Side-chain recognition in a minibinder for myricetin 7/4'-O-methyltransferase 2

The target was myricetin 7/4'-O-methyltransferase 2, from Pentapetalae.

Target sequence: MASDARLVISTVIENCKGVFEGLKSLVDLGGGTGTVAKFIANAFPQINCTVLDLPHVVEGCEGSKNLIYVGGDMFKFIPLADVILPEQSILHDWSDDYCIKILKKCKEAIPSKENGGRLIIIDIVMDHNRDHNSYETQLFMDMLMMVGVNGKERSEQEWAKLFSNAGFSDYNIIPVLELRSVIEVYP

Starting binder sequence: SPEPIEYQFIAPKGRYEVAIVPDPDDPSFVIVDFYDVADPDDRRTIRVPASYTALEIADAIEEALQ

In silico complex, binder last:
Amino acid sequence: MASDARLVISTVIENCKGVFEGLKSLVDLGGGTGTVAKFIANAFPQINCTVLDLPHVVEGCEGSKNLIYVGGDMFKFIPLADVILPEQSILHDWSDDYCIKILKKCKEAIPSKENGGRLIIIDIVMDHNRDHNSYETQLFMDMLMMVGVNGKERSEQEWAKLFSNAGFSDYNIIPVLELRSVIEVYP
Amino acid sequence: SPEPIEYQFIAPKGRYEVAIVPDPDDPSFVIVDFYDVADPDDRRTIRVPASYTALEIADAIEEALQ
Repeated sequence: MASDARLVISTVIENCKGVFEGLKSLVDLGGGTGTVAKFIANAFPQINCTVLDLPHVVEGCEGSKNLIYVGGDMFKFIPLADVILPEQSILHDWSDDYCIKILKKCKEAIPSKENGGRLIIIDIVMDHNRDHNSYETQLFMDMLMMVGVNGKERSEQEWAKLFSNAGFSDYNIIPVLELRSVIEVYP
Repeated sequence: SPEPIEYQFIAPKGRYEVAIVPDPDDPSFVIVDFYDVADPDDRRTIRVPASYTALEIADAIEEALQ
């Protein structure tokens, strides 16, 4: 999980710099010990990054000039930021009903779309109209079927429904690495 | 009256228990009650814009302790 997260975030920063340019603040929601937030804070020293996770998760962490760790309950309150990045573990481990509750809290914590507020989600988008992808993508899908589905991977239609049910107005999907995409979600 | 929102802030100069509640006189501000976990008897209060991010609150806390 952590080493995959390092590869994915470094690829997003390298290939999709525009996703983070101009931001003043970001919350890494469920960011654990801050693997993703650290990469962002290092690459963009002008972005004030906050990791929000449970108190016991962040207790041993150490921040920096533009990175703070906050222990708290995301179902009660999420710190304000221009952008919130809900970690994959948050959106995969909870039912859709709980994800909608979390996403509504995220919407309360960001500015309007016109003022630059959005979510940034880095996750899998399942494609029903599969293009002719690499052999490795075929093997990955075959392995998921052999092992069984343990997480909840979502199609674009399922993502769109989740966002709409949480009150978001629009979204944009940017493919990054194999099945991984950046999803920008607008309030 | 709204319940305070309680956080543990892990900032560059210290670790703080923080309680945030809207200012009853002006909702564009919040009242921030805090203490450094290393000095729990020194409880302090600051008033900041409600628009502050967690890092801005942490900076204000550490500035107040200078």

All structures and binding changes described here were predicted by a computational model, not observed in experiments.

1. The starting binder, the first reference, received I10->V and I31->V. In its first strand, I10 touched target V58, E59 and Y69 and formed a backbone hydrogen bond with Y69; I31, in the third strand, had no lasting contact. The pair was predicted to be neutral and was not kept. V10 lost E59 but retained the rest, suggesting that this contact was dispensable.

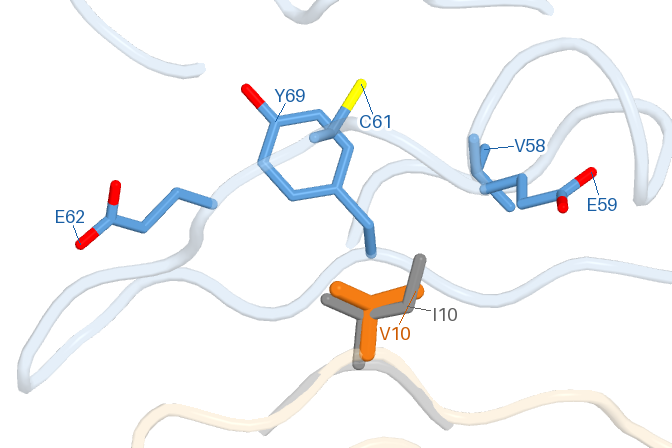
Binder I10->V, with the old side chain in gray, the new one in orange, and target residues including V58, E59 and Y69 in blue. Here and below, any dashes link polar atoms that lie close in one sampled model; the discussion ignores those that don't recur across predictions.

2. F9->Y added a hydroxyl to a first-strand ring that lay against target I68 and V70. By the model, the variant was about as likely to bind, and F9 stayed. Y9 met the same hydrophobic residues, while binder Y7 gained contacts with target L52, G71 and G72, apparently to little effect.

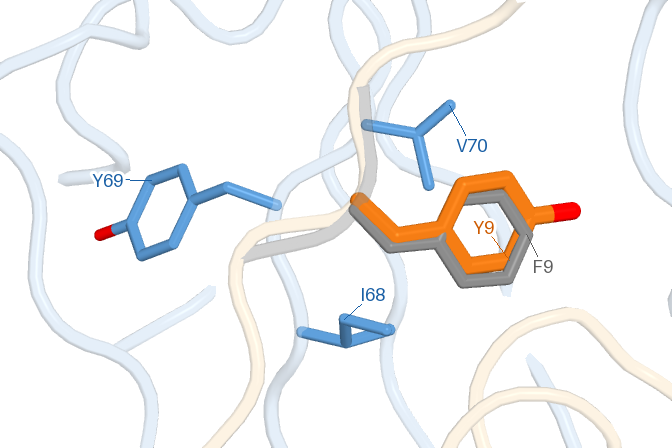
Binder F9->Y beside target I68, Y69 and V70.

3. A54->F enlarged a residue in the binder's first helix that rested on target P79. Predicted binding was essentially unchanged, and the reference stood. The ring reached target T50, V70 and F77 as well as P79; perhaps the cost of accommodating it offset the wider contact.

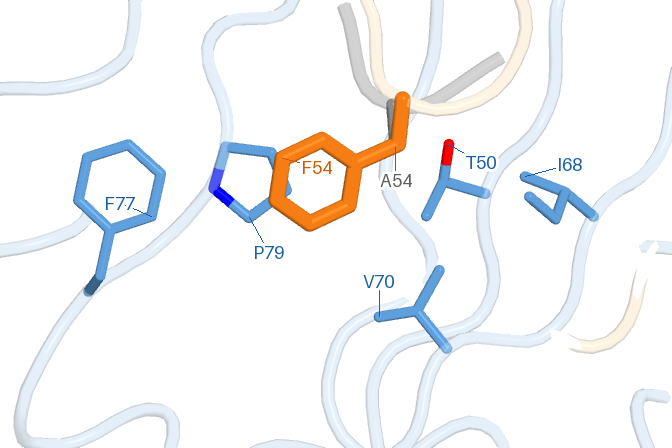
Binder A54->F with target T50, V70, F77 and P79.

4. Y52->I and A54->V were made together. Loop residue Y52 only grazed target L80, and A54 touched target P79. The mutations were predicted to be neutral and were set aside. I52 remained peripheral, V54 added target T50, and binder Y7 reached target P79. Extra packing here again seemed to offer little.

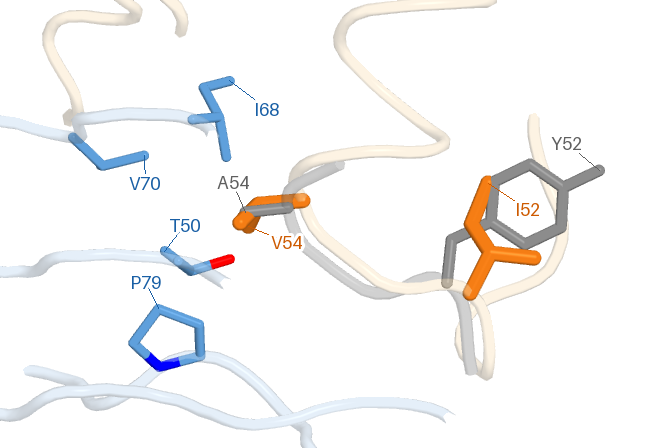
Binder A54->V and Y52->I with target T50, I68, V70 and P79.

5. L55->M altered a helix residue lying against target N48, N66 and I68. The variant was predicted to bind better and became the reference. M55 kept those partners and added target L67, while binder Y7 gained target G72. The unbranched, flexible methionine probably followed this partly polar surface more closely than leucine could.

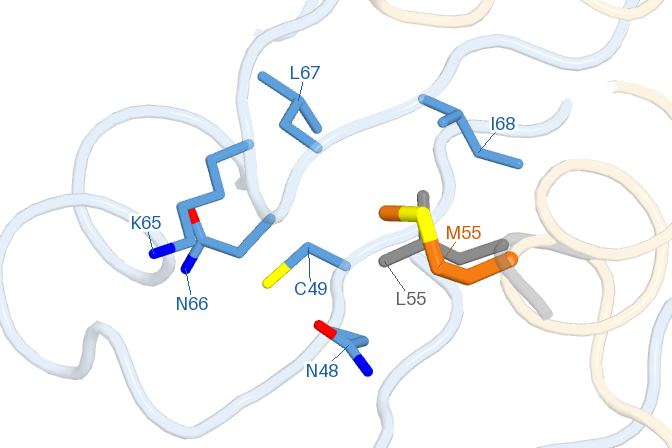
Binder L55->M with target N48, N66, L67 and I68.

6. A50->L enlarged a loop residue that only brushed target L80. The result was expected to be neither a stronger nor a weaker binder, so A50 remained. Leucine engaged L80 no more firmly, probably because the position lay at the rim of the interface.

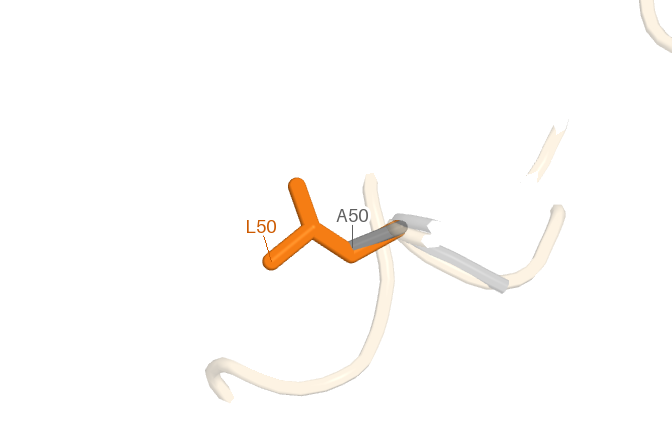
Binder A50->L, with no target residue near enough to be drawn.

7. I10->V was next made alone, shortening the side chain that met target V58, E59 and Y69. It was predicted to be neutral and was not adopted. V10 again gave up E59 while holding V58, Y69 and the backbone hydrogen bond, which supported the reading of round 1.

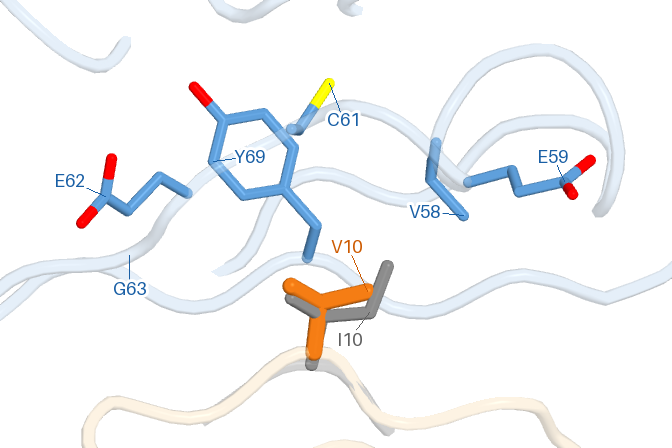
Binder I10->V near target V58, E59 and Y69.

8. Y7->R replaced a first-strand tyrosine that contacted target L52, V70, G72 and F77 and hydrogen-bonded to the F77 backbone. This mutation was predicted to be deleterious, and Y7 was retained. Arginine touched only F77 and lacked the hydrogen bond. A flexible, charged chain was probably a poor substitute for an aromatic ring on this largely nonpolar patch.

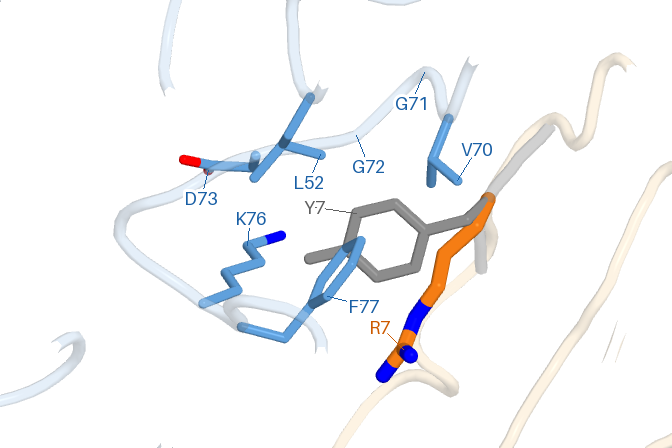
Binder Y7->R with target L52, V70, G72 and F77.

9. I20->H and V30->I changed the second and third strands at positions with no persistent target contact. By the model, the double mutant was more likely to bind, and it became the reference. H20 now lay against target F77, I30 still made no lasting contact, and binder Y7 lost target G72. An interaction between the histidine and phenylalanine rings may have helped, as may internal packing by I30; neither mutation was tested alone.

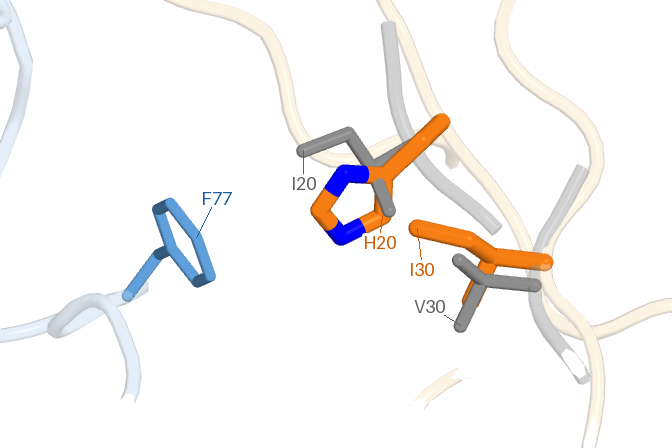
Binder I20->H and V30->I with target F77.

10. G14->A added a methyl group in the second strand, where glycine had no sustained contact with the target. The variant was predicted to bind worse and was dropped. A14 made no such contact either, but binder I10 lost target E59, and binder R15 lost its hydrogen bond to the backbone of target C61. Glycine may have permitted a backbone geometry that positioned these neighbors.

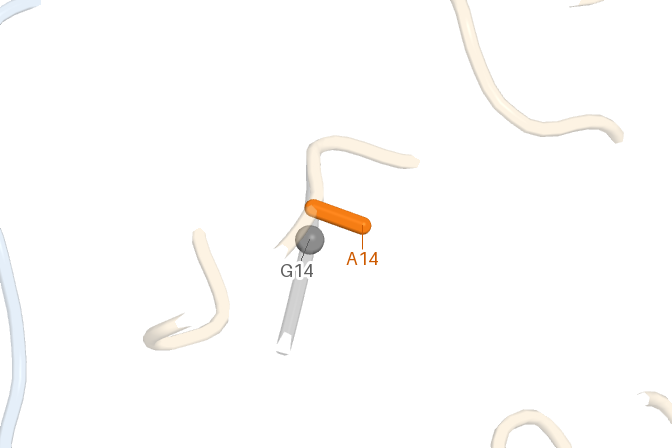
Binder G14->A, with no target residue within drawing range.

11. F9->I exchanged the ring lying on target I68 and V70 for a smaller, branched side chain. The mutation was predicted to be beneficial and entered the reference. I9 only skimmed target I68, Y69 and V70; elsewhere, binder P12 gained target G63 and binder A54 lost target T50. The contacts did not readily explain the gain, although beta-branched residues favor strands and isoleucine might have steadied this one.

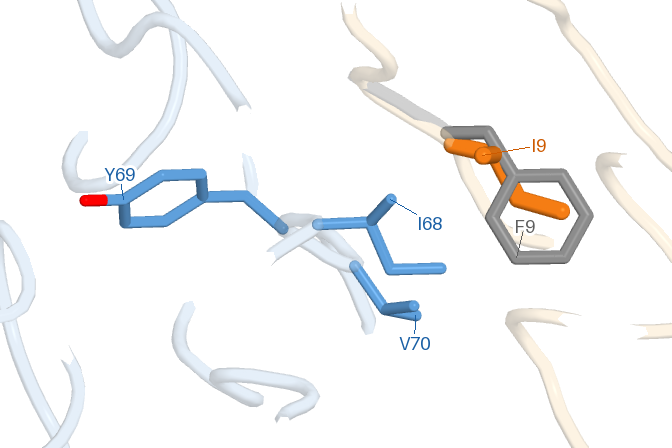
Binder F9->I beside target I68, Y69 and V70.

12. I9->V was combined with Y52->F. I9 lightly touched target I68, Y69 and V70, and Y52 grazed target L80. The variant was predicted to bind about equally well, leaving the reference in place. V9 brushed only I68 and Y69, F52 stayed marginal, and binder P12 lost target G63. Valine, also beta-branched, may have served the strand as isoleucine did.

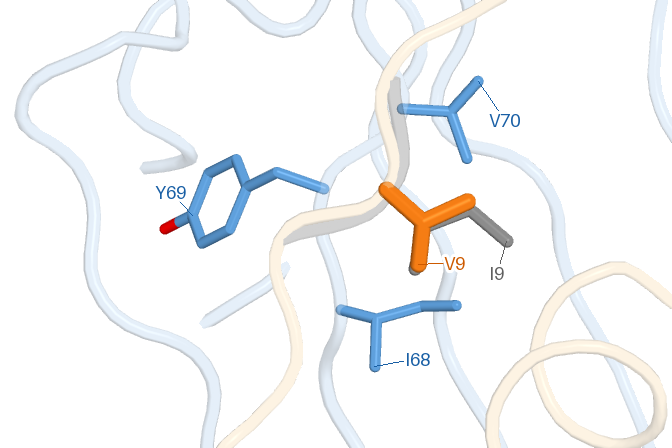
Binder I9->V beside target I68, Y69 and V70.

13. T53->W and M55->F introduced aromatic side chains. Loop residue T53 made glancing contact with target S25 and L80, while M55 lay against target N48, N66, L67 and I68. The product was expected to be a far weaker binder and was discarded. W53 pressed more fully on S25 and L80, F55 kept the partners of methionine, and binder P12 lost target G63. These contacts did not account for so large a decline. Rigid bulk may have strained the fit, but the roles of the two mutations could not be separated.

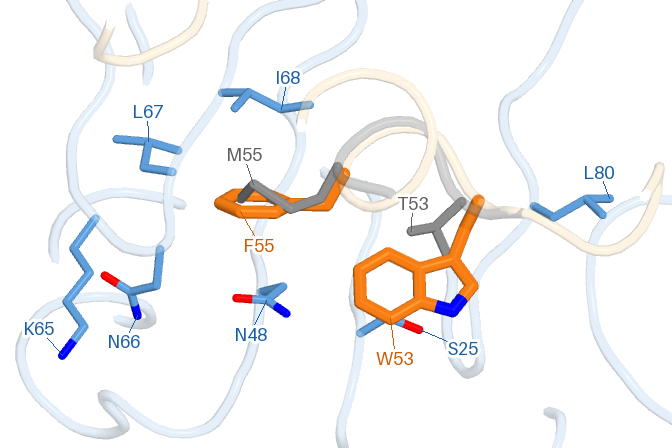
Binder T53->W and M55->F with target S25, N48, N66, L67, I68 and L80.

14. P12->E placed a charge in a loop where proline touched target G63 and S64. The change was predicted to be neutral, and proline stayed. E12 retained only S64, suggesting that neither the ring nor the G63 contact was essential.

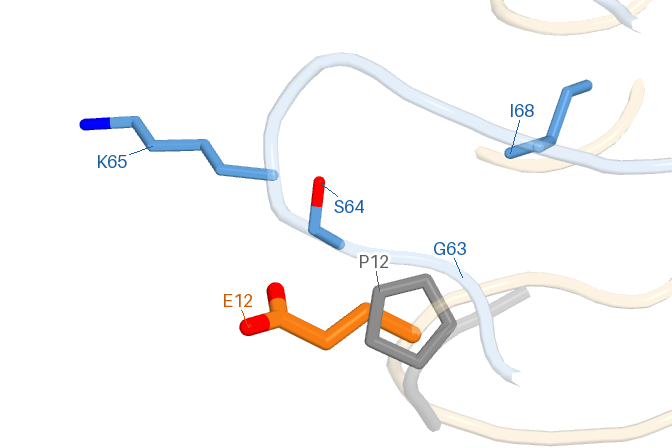
Binder P12->E near target G63, S64 and K65.

15. T53->I replaced the threonine that skirted target S25 and L80. By the model, this variant was no more or less likely to bind, and it was not carried forward. I53 made fuller contact with both residues, as tryptophan had, so touching them was probably not in itself the problem in round 13.

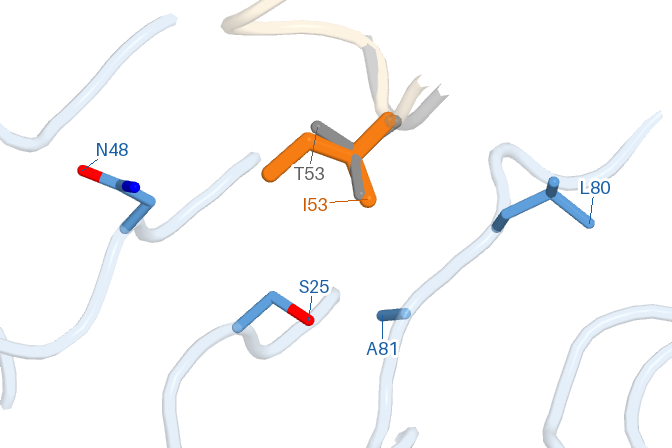
Binder T53->I with target S25 and L80.

16. I10->V was paired with Y52->L. I10 contacted target V58, E59 and Y69, while Y52 scarcely reached target L80. Predicted binding was much the same, and the reference was unchanged. V10 lost E59 but kept its backbone hydrogen bond to Y69, L52 remained peripheral, and binder Q8 gained target P55. Both mutated positions appeared tolerant of these aliphatic replacements.

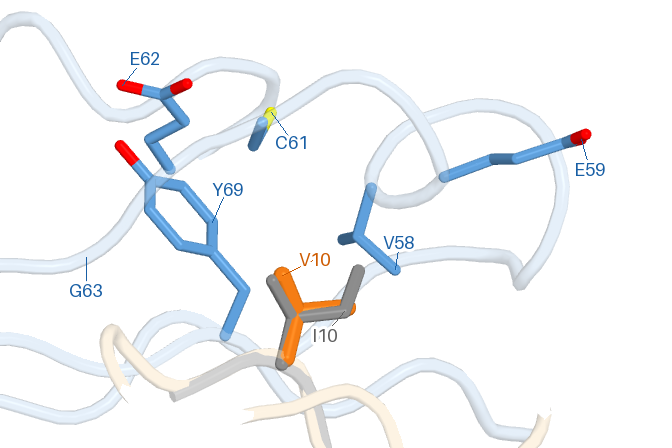
Binder I10->V with target V58, E59 and Y69.

The best design overall was the reference from round 11, carrying F9->I, I20->H, V30->I and L55->M. It was predicted to bind far better than the starting binder, and its interface was modelled with confidence.

Final binder sequence: SPEPIEYQIIAPKGRYEVAHVPDPDDPSFIIVDFYDVADPDDRRTIRVPASYTAMEIADAIEEALQ

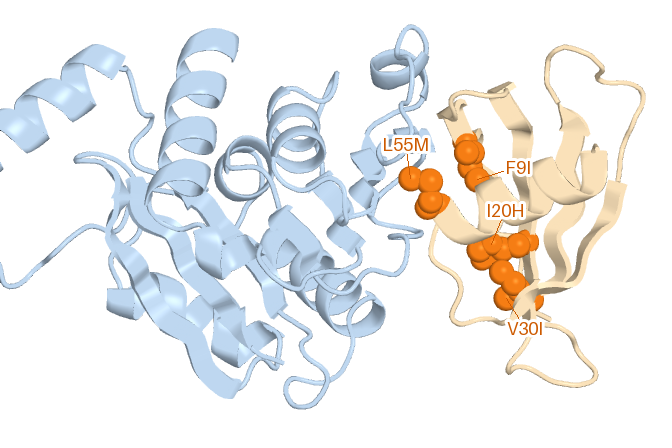
The whole final complex, with the target in pale blue, the binder in pale orange, and side chains that differ from the start as orange spheres.

The predictions favored a binder whose first strand paired with the target through backbone hydrogen bonds, from Q8 to target G71 and from I10 to target Y69. Isoleucine or valine at binder position 10 covered target V58 and Y69, and a beta-branched residue at position 9 was preferred to an aromatic one. Binder I5, Y7 and H20 gathered around target F77, with tyrosine preferred to arginine at position 7 and H20 favored in combination with I30. Binder R15 hydrogen-bonded to the backbone of target E59 and C61. In the binder's helix, alanine at position 54 sufficed against target P79, and flexible methionine at 55 suited target N48, N66, L67 and I68.

The hydrophobic replacements tried at binder positions 50, 52, 53 and 54 brought no predicted advantage. The predictions argued against arginine at 7, alanine in place of glycine at 14, and large aromatic side chains at 53 and 55 together.